The starting design was a 73-residue helical minibinder modelled against an SRPBCC family protein from Bacteroidota.

Target sequence (possibly one domain of the protein): MTEFISERVEVTAPRSDVYNFLSDFTNFEHLMPEQIKNWKADEESCSFRIEGMADLSMRIASKSQDKNIHIVADGKNPIDYTLDCYLFEKSEDSCKVEIAFQADLNPFIKAMAARPLQNFVDMLAERLQKHFA

Starting binder sequence: SEKIEKLLEKYEKLFEKIDRVFDKARNGEEVEEESEVELELSSSSSSAGALVVAAAFYLLASVIVLQKAVNNQ

Predicted complex (target, then binder):
Amino acid sequence: MTEFISERVEVTAPRSDVYNFLSDFTNFEHLMPEQIKNWKADEESCSFRIEGMADLSMRIASKSQDKNIHIVADGKNPIDYTLDCYLFEKSEDSCKVEIAFQADLNPFIKAMAARPLQNFVDMLAERLQKHFA
Amino acid sequence: SEKIEKLLEKYEKLFEKIDRVFDKARNGEEVEEESEVELELSSSSSSAGALVVAAAFYLLASVIVLQKAVNNQ
């Protein structure tokens, strides 16, 4: 089991605002780049196609109010992976966020993808920070 | 197998391109696309954020595709 955890970034918004944003996949439609095709979402799940690559889907498997959102691979998937968003109190108008990616990777793939996957979780956290900036 | 070796080489190059996109975005530099997967740069001057998100999803999809190929051998 392999896990990549982002740096903990400060987000200039109340923890509840960040939680509410992350808890509903329909909030992300207008943020998707043009390479993401066939975006379909409801509050707890989404599916889309990444041009030239694959179809993906995921769902919120559990969430803890204002603390975390646990997202898992949905549908038929060759691997199970998770994305977790952790929220930490900082002040009334700010919080800290940490993103974690977890998957059971073949050792060769882990060795090759370790650096880009670490960058992946860090970039997700930074994008969330910029969204509320 | 030979199929897996060639696939790993292809995706290794893709991962290097994705890392360059991430590095340039973190340094505040303008990002130019280059990818076998056609991570094409928009002509918009402020599209660096969109390219980073696309690269992140291409990375996720690549890991999934590659793991599937290895598991099927």

Binder helix 3 lay along a largely hydrophobic surface, with Phe57, Leu59, Leu60 and Ile64 meeting target residues that included Ile36, Phe48, Leu56, Phe101, Leu117 and Phe120. Binder helix 1 ran beside a target helix, placing Phe15 and Phe22 against it and forming salt bridges through Asp19, Asp23 and Arg26. All structures and outcomes described here came from computational prediction, and none was measured in an experiment.

Every mutation was in the binder. Each mutant was built from and compared with the reference, the best design up to that point.

## Mutant 1: p.Ala56Met

Predicted affinity rose with p.Ala56Met. In helix 3, Ala56 had reached only target Phe120, whereas methionine also met target Met123 and Leu124. The longer, flexible side chain probably filled hydrophobic space that a methyl group left empty. This mutant became the reference.

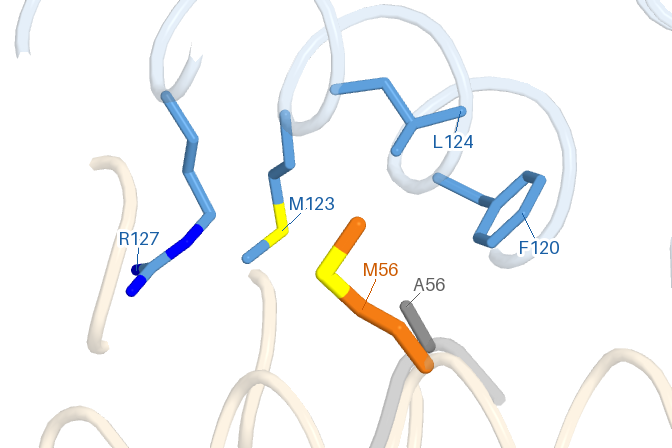
Close-up of p.Ala56Met with target Phe120, Met123, Leu124 and Arg127, showing the old side chain in gray, the new one in orange and target residues in blue. Throughout, dashed lines are the polar contacts of just the one model drawn; the text goes by what most predictions agree on, which may be fewer bonds.

## Mutant 2: p.Leu41Met

The p.Leu41Met mutation left predicted affinity essentially unchanged. Binder Leu41, in a loop, had only grazed target Gln35, and methionine brushed Gln35 and Glu51 just as lightly. This polar edge apparently offered little to either hydrophobic side chain, and Leu41 was retained.

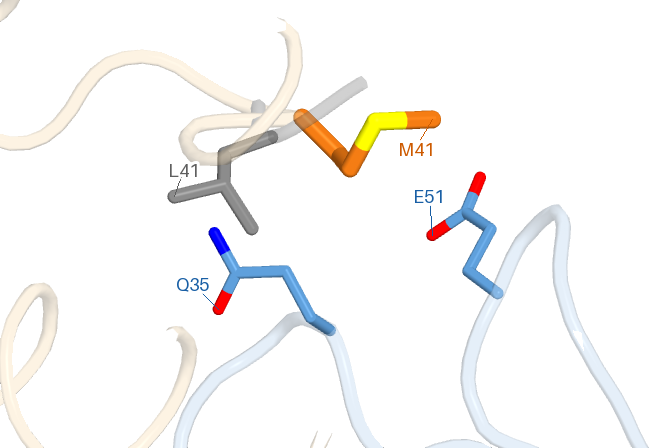
Close-up of p.Leu41Met with target Gln35 and Glu51.

## Mutant 3: p.Leu59Phe

With p.Leu59Phe, predicted affinity rose. Both side chains at this helix 3 position rested against target Pro116, Leu117 and Phe120, so the gain may have come from the aromatic ring covering the same nonpolar patch more fully. Nearby, binder Leu60 gained contact with target Phe120 and binder Val65 with target Met53, although binder Phe57 and Tyr58 lost some packing. The reference now carried Met56 and Phe59.

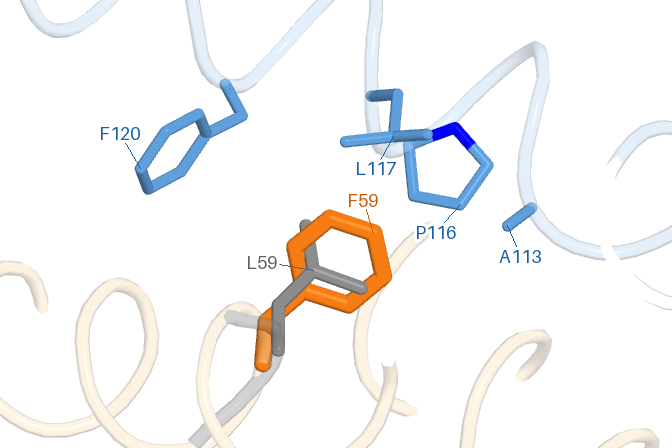
Close-up of p.Leu59Phe with target Ala113, Pro116, Leu117 and Phe120.

## Mutant 4: p.Asp19Asn

Predicted affinity held steady after p.Asp19Asn. Removing this helix 1 charge broke the salt bridge to target Arg115, but asparagine still lay against that arginine, kept the hydrogen bond to target Asn119 and touched target Pro116. The charge therefore seemed dispensable when a polar group of similar size remained. The mutation was not kept.

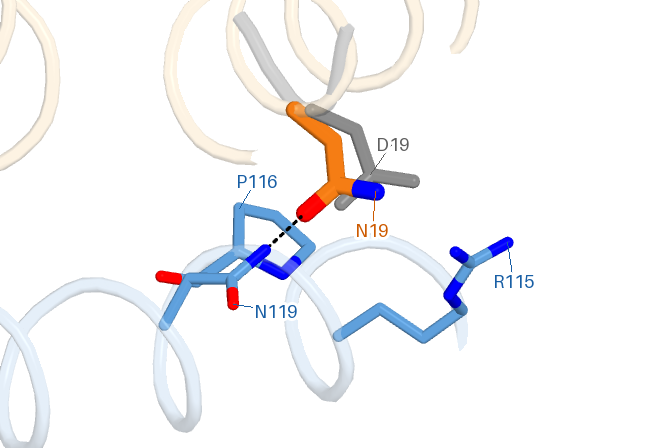
Close-up of p.Asp19Asn with target Arg115, Pro116 and Asn119.

## Mutant 5: p.Leu8Phe

The p.Leu8Phe mutant had about the same predicted affinity as the reference. Leu8, early in helix 1, had contacted target Met112, and the larger ring extended to target Phe108 and Ile109. Elsewhere, binder Phe59 gained target Ala113, while binder Ser42 lost a backbone hydrogen bond to target Gln35. Broader hydrophobic contact thus brought no net benefit, and Leu8 stayed.

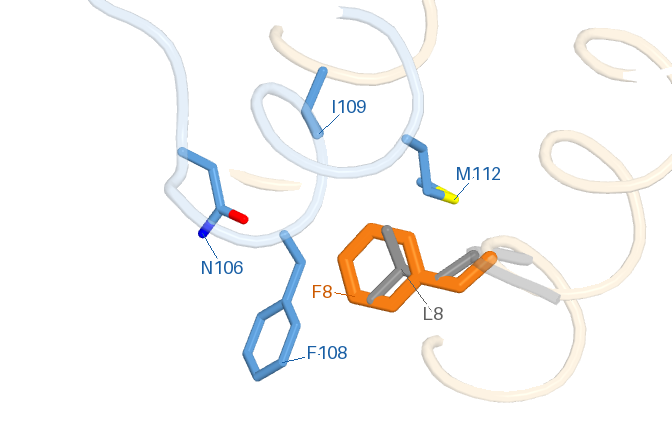
Close-up of p.Leu8Phe with target Asn106, Phe108, Ile109 and Met112.

## Mutant 6: p.Arg26Lys + p.Met56Thr + p.Phe57Leu

The combination p.Arg26Lys + p.Met56Thr + p.Phe57Leu caused a large fall in predicted affinity. In helix 1, Lys26 kept the salt bridge to target Asp122 but lost the one to Glu126. In helix 3, the short Thr56 gave up target Met123 and Leu124, and Leu57 no longer reached target Met32. Thinner hydrophobic packing and reduced charge pairing could both have contributed, but their shares could not be separated. The mutant was discarded.

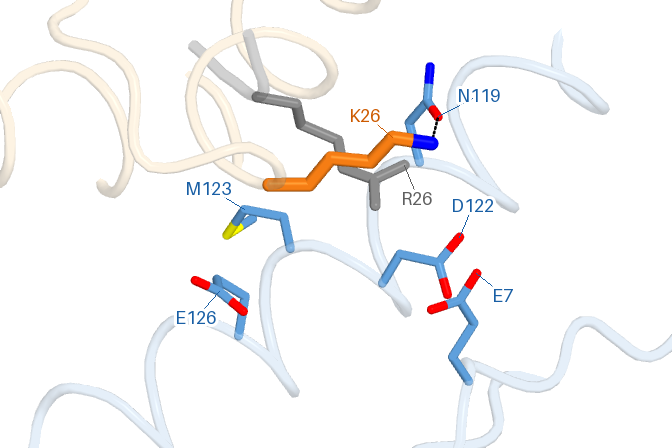
Close-up of p.Arg26Lys with target Asn119, Asp122, Met123 and Glu126.

## Mutant 7: p.Asp19Asn + p.Met56Ala + p.Phe59Leu

Under p.Asp19Asn + p.Met56Ala + p.Phe59Leu, predicted affinity fell sharply. Asn19 again lacked the salt bridge to target Arg115, Ala56 lost target Met123 and Leu124, and Leu59 met the same partners as phenylalanine with a smaller side chain. Because p.Asp19Asn alone had been neutral, the likely cause was the reversal of both earlier gains around target Phe120. The reference was unchanged.

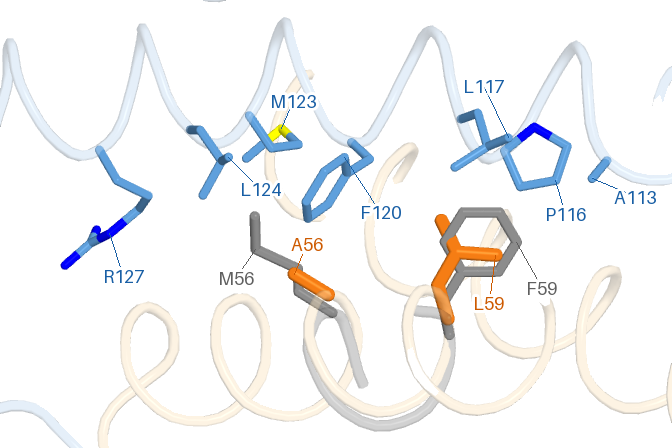
Close-up of p.Phe59Leu + p.Met56Ala with target Pro116, Leu117, Phe120, Met123 and Leu124.

## Mutant 8: p.Val70Thr

Predicted affinity fell with p.Val70Thr. Near the end of helix 3, valine had nestled against target Asn106 and Ile109. Threonine, similar in shape but with a hydroxyl replacing a methyl, exchanged that packing for a hydrogen bond to Asn106, and binder Gln67 also gained hydrogen bonds. These polar contacts apparently did not repay the lost nonpolar contact, so Val70 was retained.

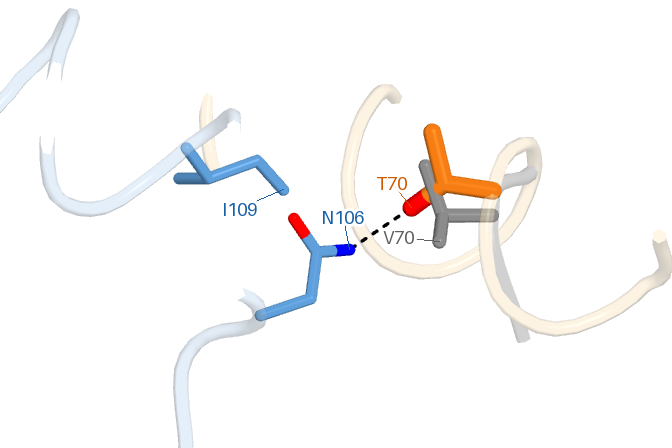
Close-up of p.Val70Thr with target Asn106 and Ile109.

## Mutant 9: p.Phe15Leu

A steep fall in predicted affinity followed p.Phe15Leu. The helix 1 phenylalanine had spanned target Met112 and Ala113, whereas leucine reached only Met112. Contacts also shifted along binder helix 3, where Leu60 lost target Phe120 and Val65 lost target Met53, although others formed. The size of the fall suggested that the ring helped seat the binder as a whole, and Phe15 was kept.

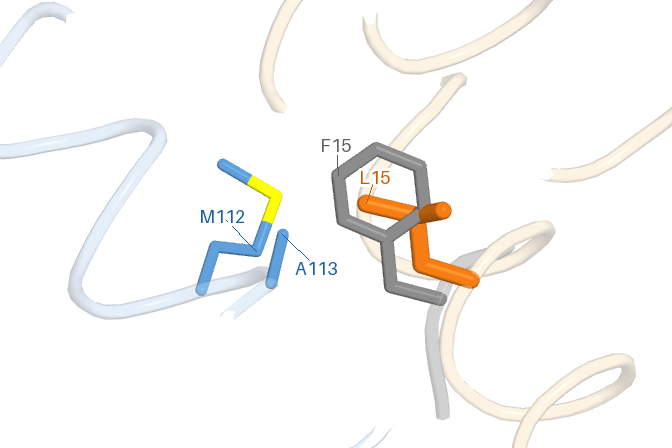
Close-up of p.Phe15Leu with target Met112 and Ala113.

## Mutant 10: p.Val52Lys + p.Phe57Tyr + p.Leu60Phe

For p.Val52Lys + p.Phe57Tyr + p.Leu60Phe, all in helix 3, predicted affinity fell. Lys52 made no stable contact where valine had skimmed target Met123 and Arg127. Tyr57 gained target Pro33 but lost Phe48, and Phe60 added target Tyr81 to its existing partners. A hydroxyl or extra bulk may have fitted poorly in this hydrophobic region, but no mutation was tested alone. None was carried forward.

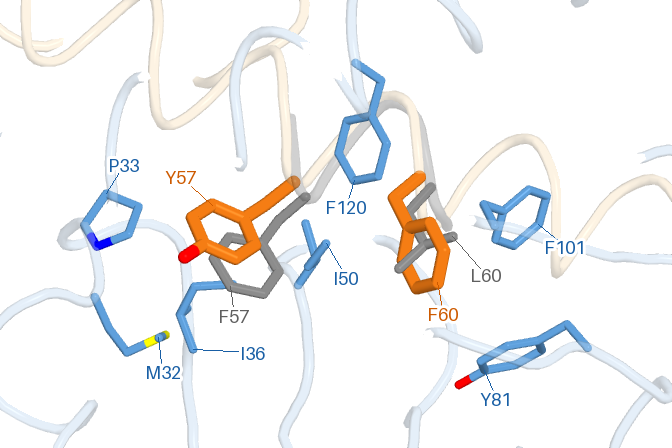
Close-up of p.Phe57Tyr + p.Leu60Phe with target Met32, Pro33, Ile36, Tyr81, Phe101 and Phe120.

## Mutant 11: p.Val53Arg + p.Met56Ala + p.Lys68Ala

Predicted affinity fell on introducing p.Val53Arg + p.Met56Ala + p.Lys68Ala into helix 3. Arg53 formed a hydrogen bond to the backbone of target Leu31 but brought a positive charge close to target Arg127. Ala56 again lost target Met123 and Leu124, while Ala68 still touched target Pro78. Mutant 1 implicated the loss of methionine, and charge repulsion may have added to it. The reference stood.

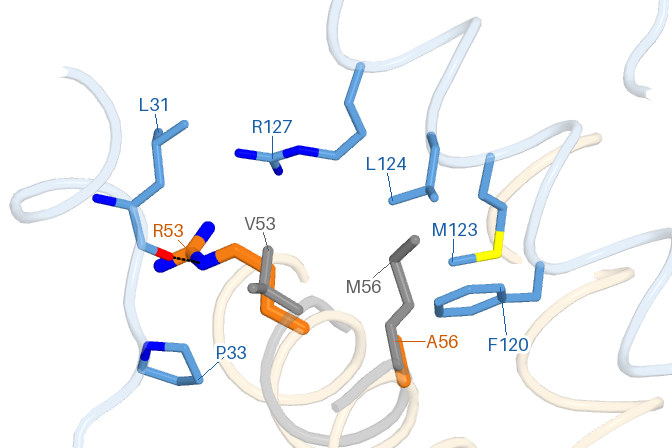
Close-up of p.Val53Arg + p.Met56Ala with target Leu31, Pro33, Phe120, Met123, Leu124 and Arg127.

## Mutant 12: p.Phe59Tyr

The p.Phe59Tyr mutation produced a large fall in predicted affinity. Tyrosine kept target Pro116 but left Leu117 and Phe120 for Asn119, and binder Phe22 lost target Pro116 and Phe120. A hydroxyl is costly to bury without a partner, which may have displaced the ring from its hydrophobic site. Together with the leucine result, this suggested a preference for a side chain both large and wholly nonpolar. Phe59 was retained.

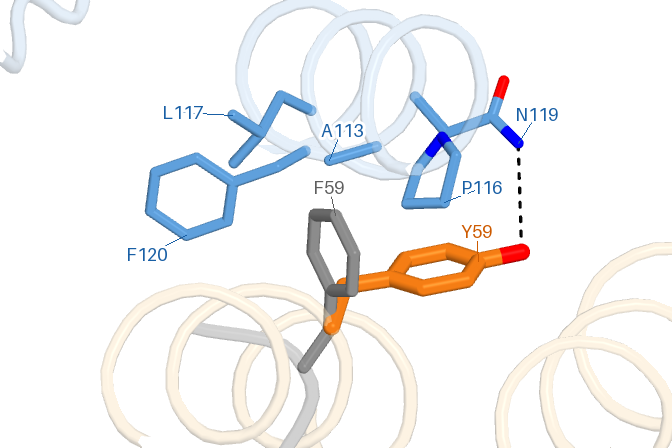
Close-up of p.Phe59Tyr with target Pro116, Leu117, Asn119 and Phe120.

## Mutant 13: p.Asp23Glu

Predicted affinity scarcely moved with p.Asp23Glu. The longer acid in helix 1 kept the hydrogen bond to target Asn119 but lost the salt bridge to target Arg115. As at binder position 19, pairing with this arginine appeared to contribute little. The mutation was not adopted.

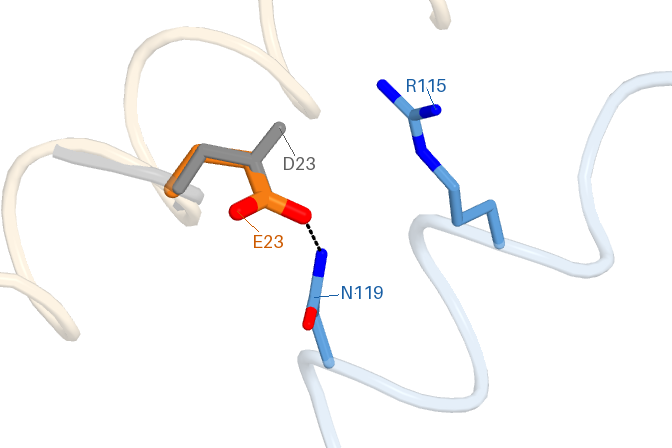
Close-up of p.Asp23Glu with target Arg115 and Asn119.

## Mutant 14: p.Lys68Phe

The p.Lys68Phe mutation made no appreciable difference to predicted affinity. Like lysine, the aromatic ring in helix 3 contacted only target Pro78, and neighbouring packing rearranged with both gains and a loss. The position seemed tolerant of very different chemistry, and Lys68 remained.

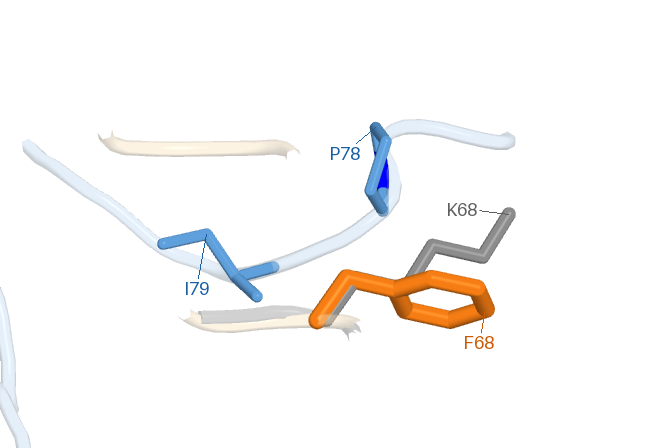
Close-up of p.Lys68Phe with target Pro78 and Ile79.

## Mutant 15: p.Asp23Tyr + p.Glu36Val + p.Val65Glu

With p.Asp23Tyr + p.Glu36Val + p.Val65Glu, predicted affinity rose. Tyr23 in helix 1 lost the polar contacts with target Arg115 and Asn119, and position 36 in helix 2 made no lasting target contact before or after. In helix 3, Glu65 only skimmed target Met53 and Ala54, where valine had rested against Met53.

These direct contacts did not explain the gain. An indirect adjustment was possible, since binder Ser42 gained hydrogen bonds to target Glu51 and binder Phe57 reached target Ile50, although binder Ser43 lost its bond to target Glu34. No single mutation could be credited, and all three entered the reference.

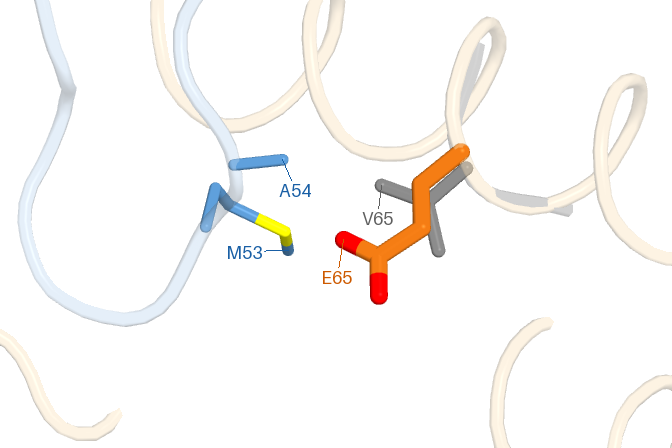
Close-up of p.Val65Glu with target Met53 and Ala54.

## Mutant 16: p.Ser46Leu + p.Phe57Leu + p.Tyr58Asp

Predicted affinity fell drastically with p.Ser46Leu + p.Phe57Leu + p.Tyr58Asp. The binder could no longer be placed reliably on the target, so new contacts could not be assigned. In the reference, loop residue Ser46 had hydrogen-bonded to target Glu34 and Gln35. In helix 3, Phe57 had sat among target Met32, Ile36, Phe48 and Ile50, and Tyr58 against Ile50 and Met53. Removing a hydroxyl and both rings, while adding a charge beside nonpolar residues, plausibly undermined this side of the interface. The mutant was discarded.

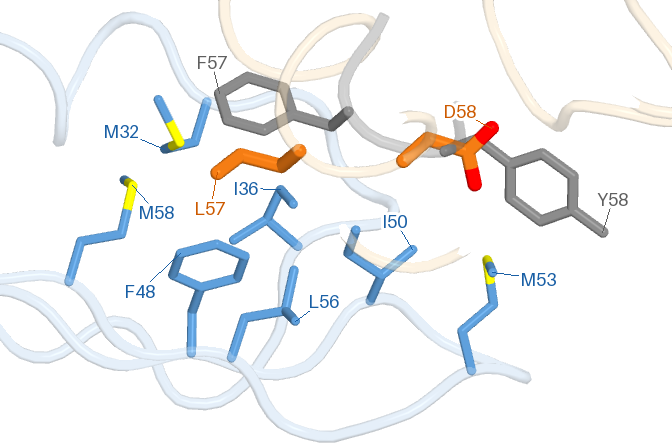
Close-up of p.Phe57Leu + p.Tyr58Asp with target Met32, Ile36, Phe48, Ile50 and Met53.

## Final design and target preferences

The best design was mutant 15, which differed from the start by p.Asp23Tyr + p.Glu36Val + p.Ala56Met + p.Leu59Phe + p.Val65Glu. Its predicted affinity was far higher than that of the starting design, and its interface was modelled with confidence.

Final binder sequence: SEKIEKLLEKYEKLFEKIDRVFYKARNGEEVEEESVVELELSSSSSSAGALVVAAMFYFLASVIELQKAVNNQ

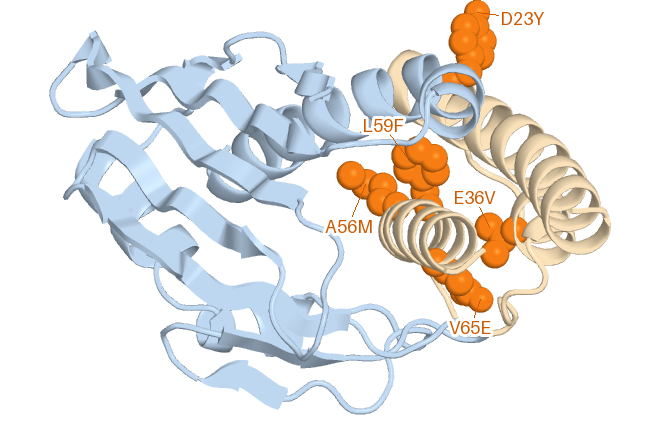
The whole final complex, with the target in pale blue, the binder in pale orange and side chains that differ from the start as orange spheres.

The predictions favored nonpolar coverage of the target surface from Ile109 to Leu124. The clearest preferences in the binder were a long hydrophobic side chain at position 56 against target Phe120, Met123 and Leu124, phenylalanine at 59 over target Pro116, Leu117 and Phe120, phenylalanine at 15 across target Met112 and Ala113, and valine at 70 beside target Ile109. Support for keeping binder Phe57, Tyr58 and Leu60 on the adjoining hydrophobic surface, Arg26 opposite target Asp122 and Glu126, and Ser46 beside target Glu34 and Gln35 came only from combined mutants and was less certain.

The salt bridges to target Arg115 appeared individually dispensable, and the hydrophobic substitutions at binder positions 8, 41 and 68 brought no predicted gain. The predictions disfavored smaller side chains at binder positions 15, 56 and 59, hydroxyl groups at 59 and 70 and, more tentatively, a positive charge near target Arg127.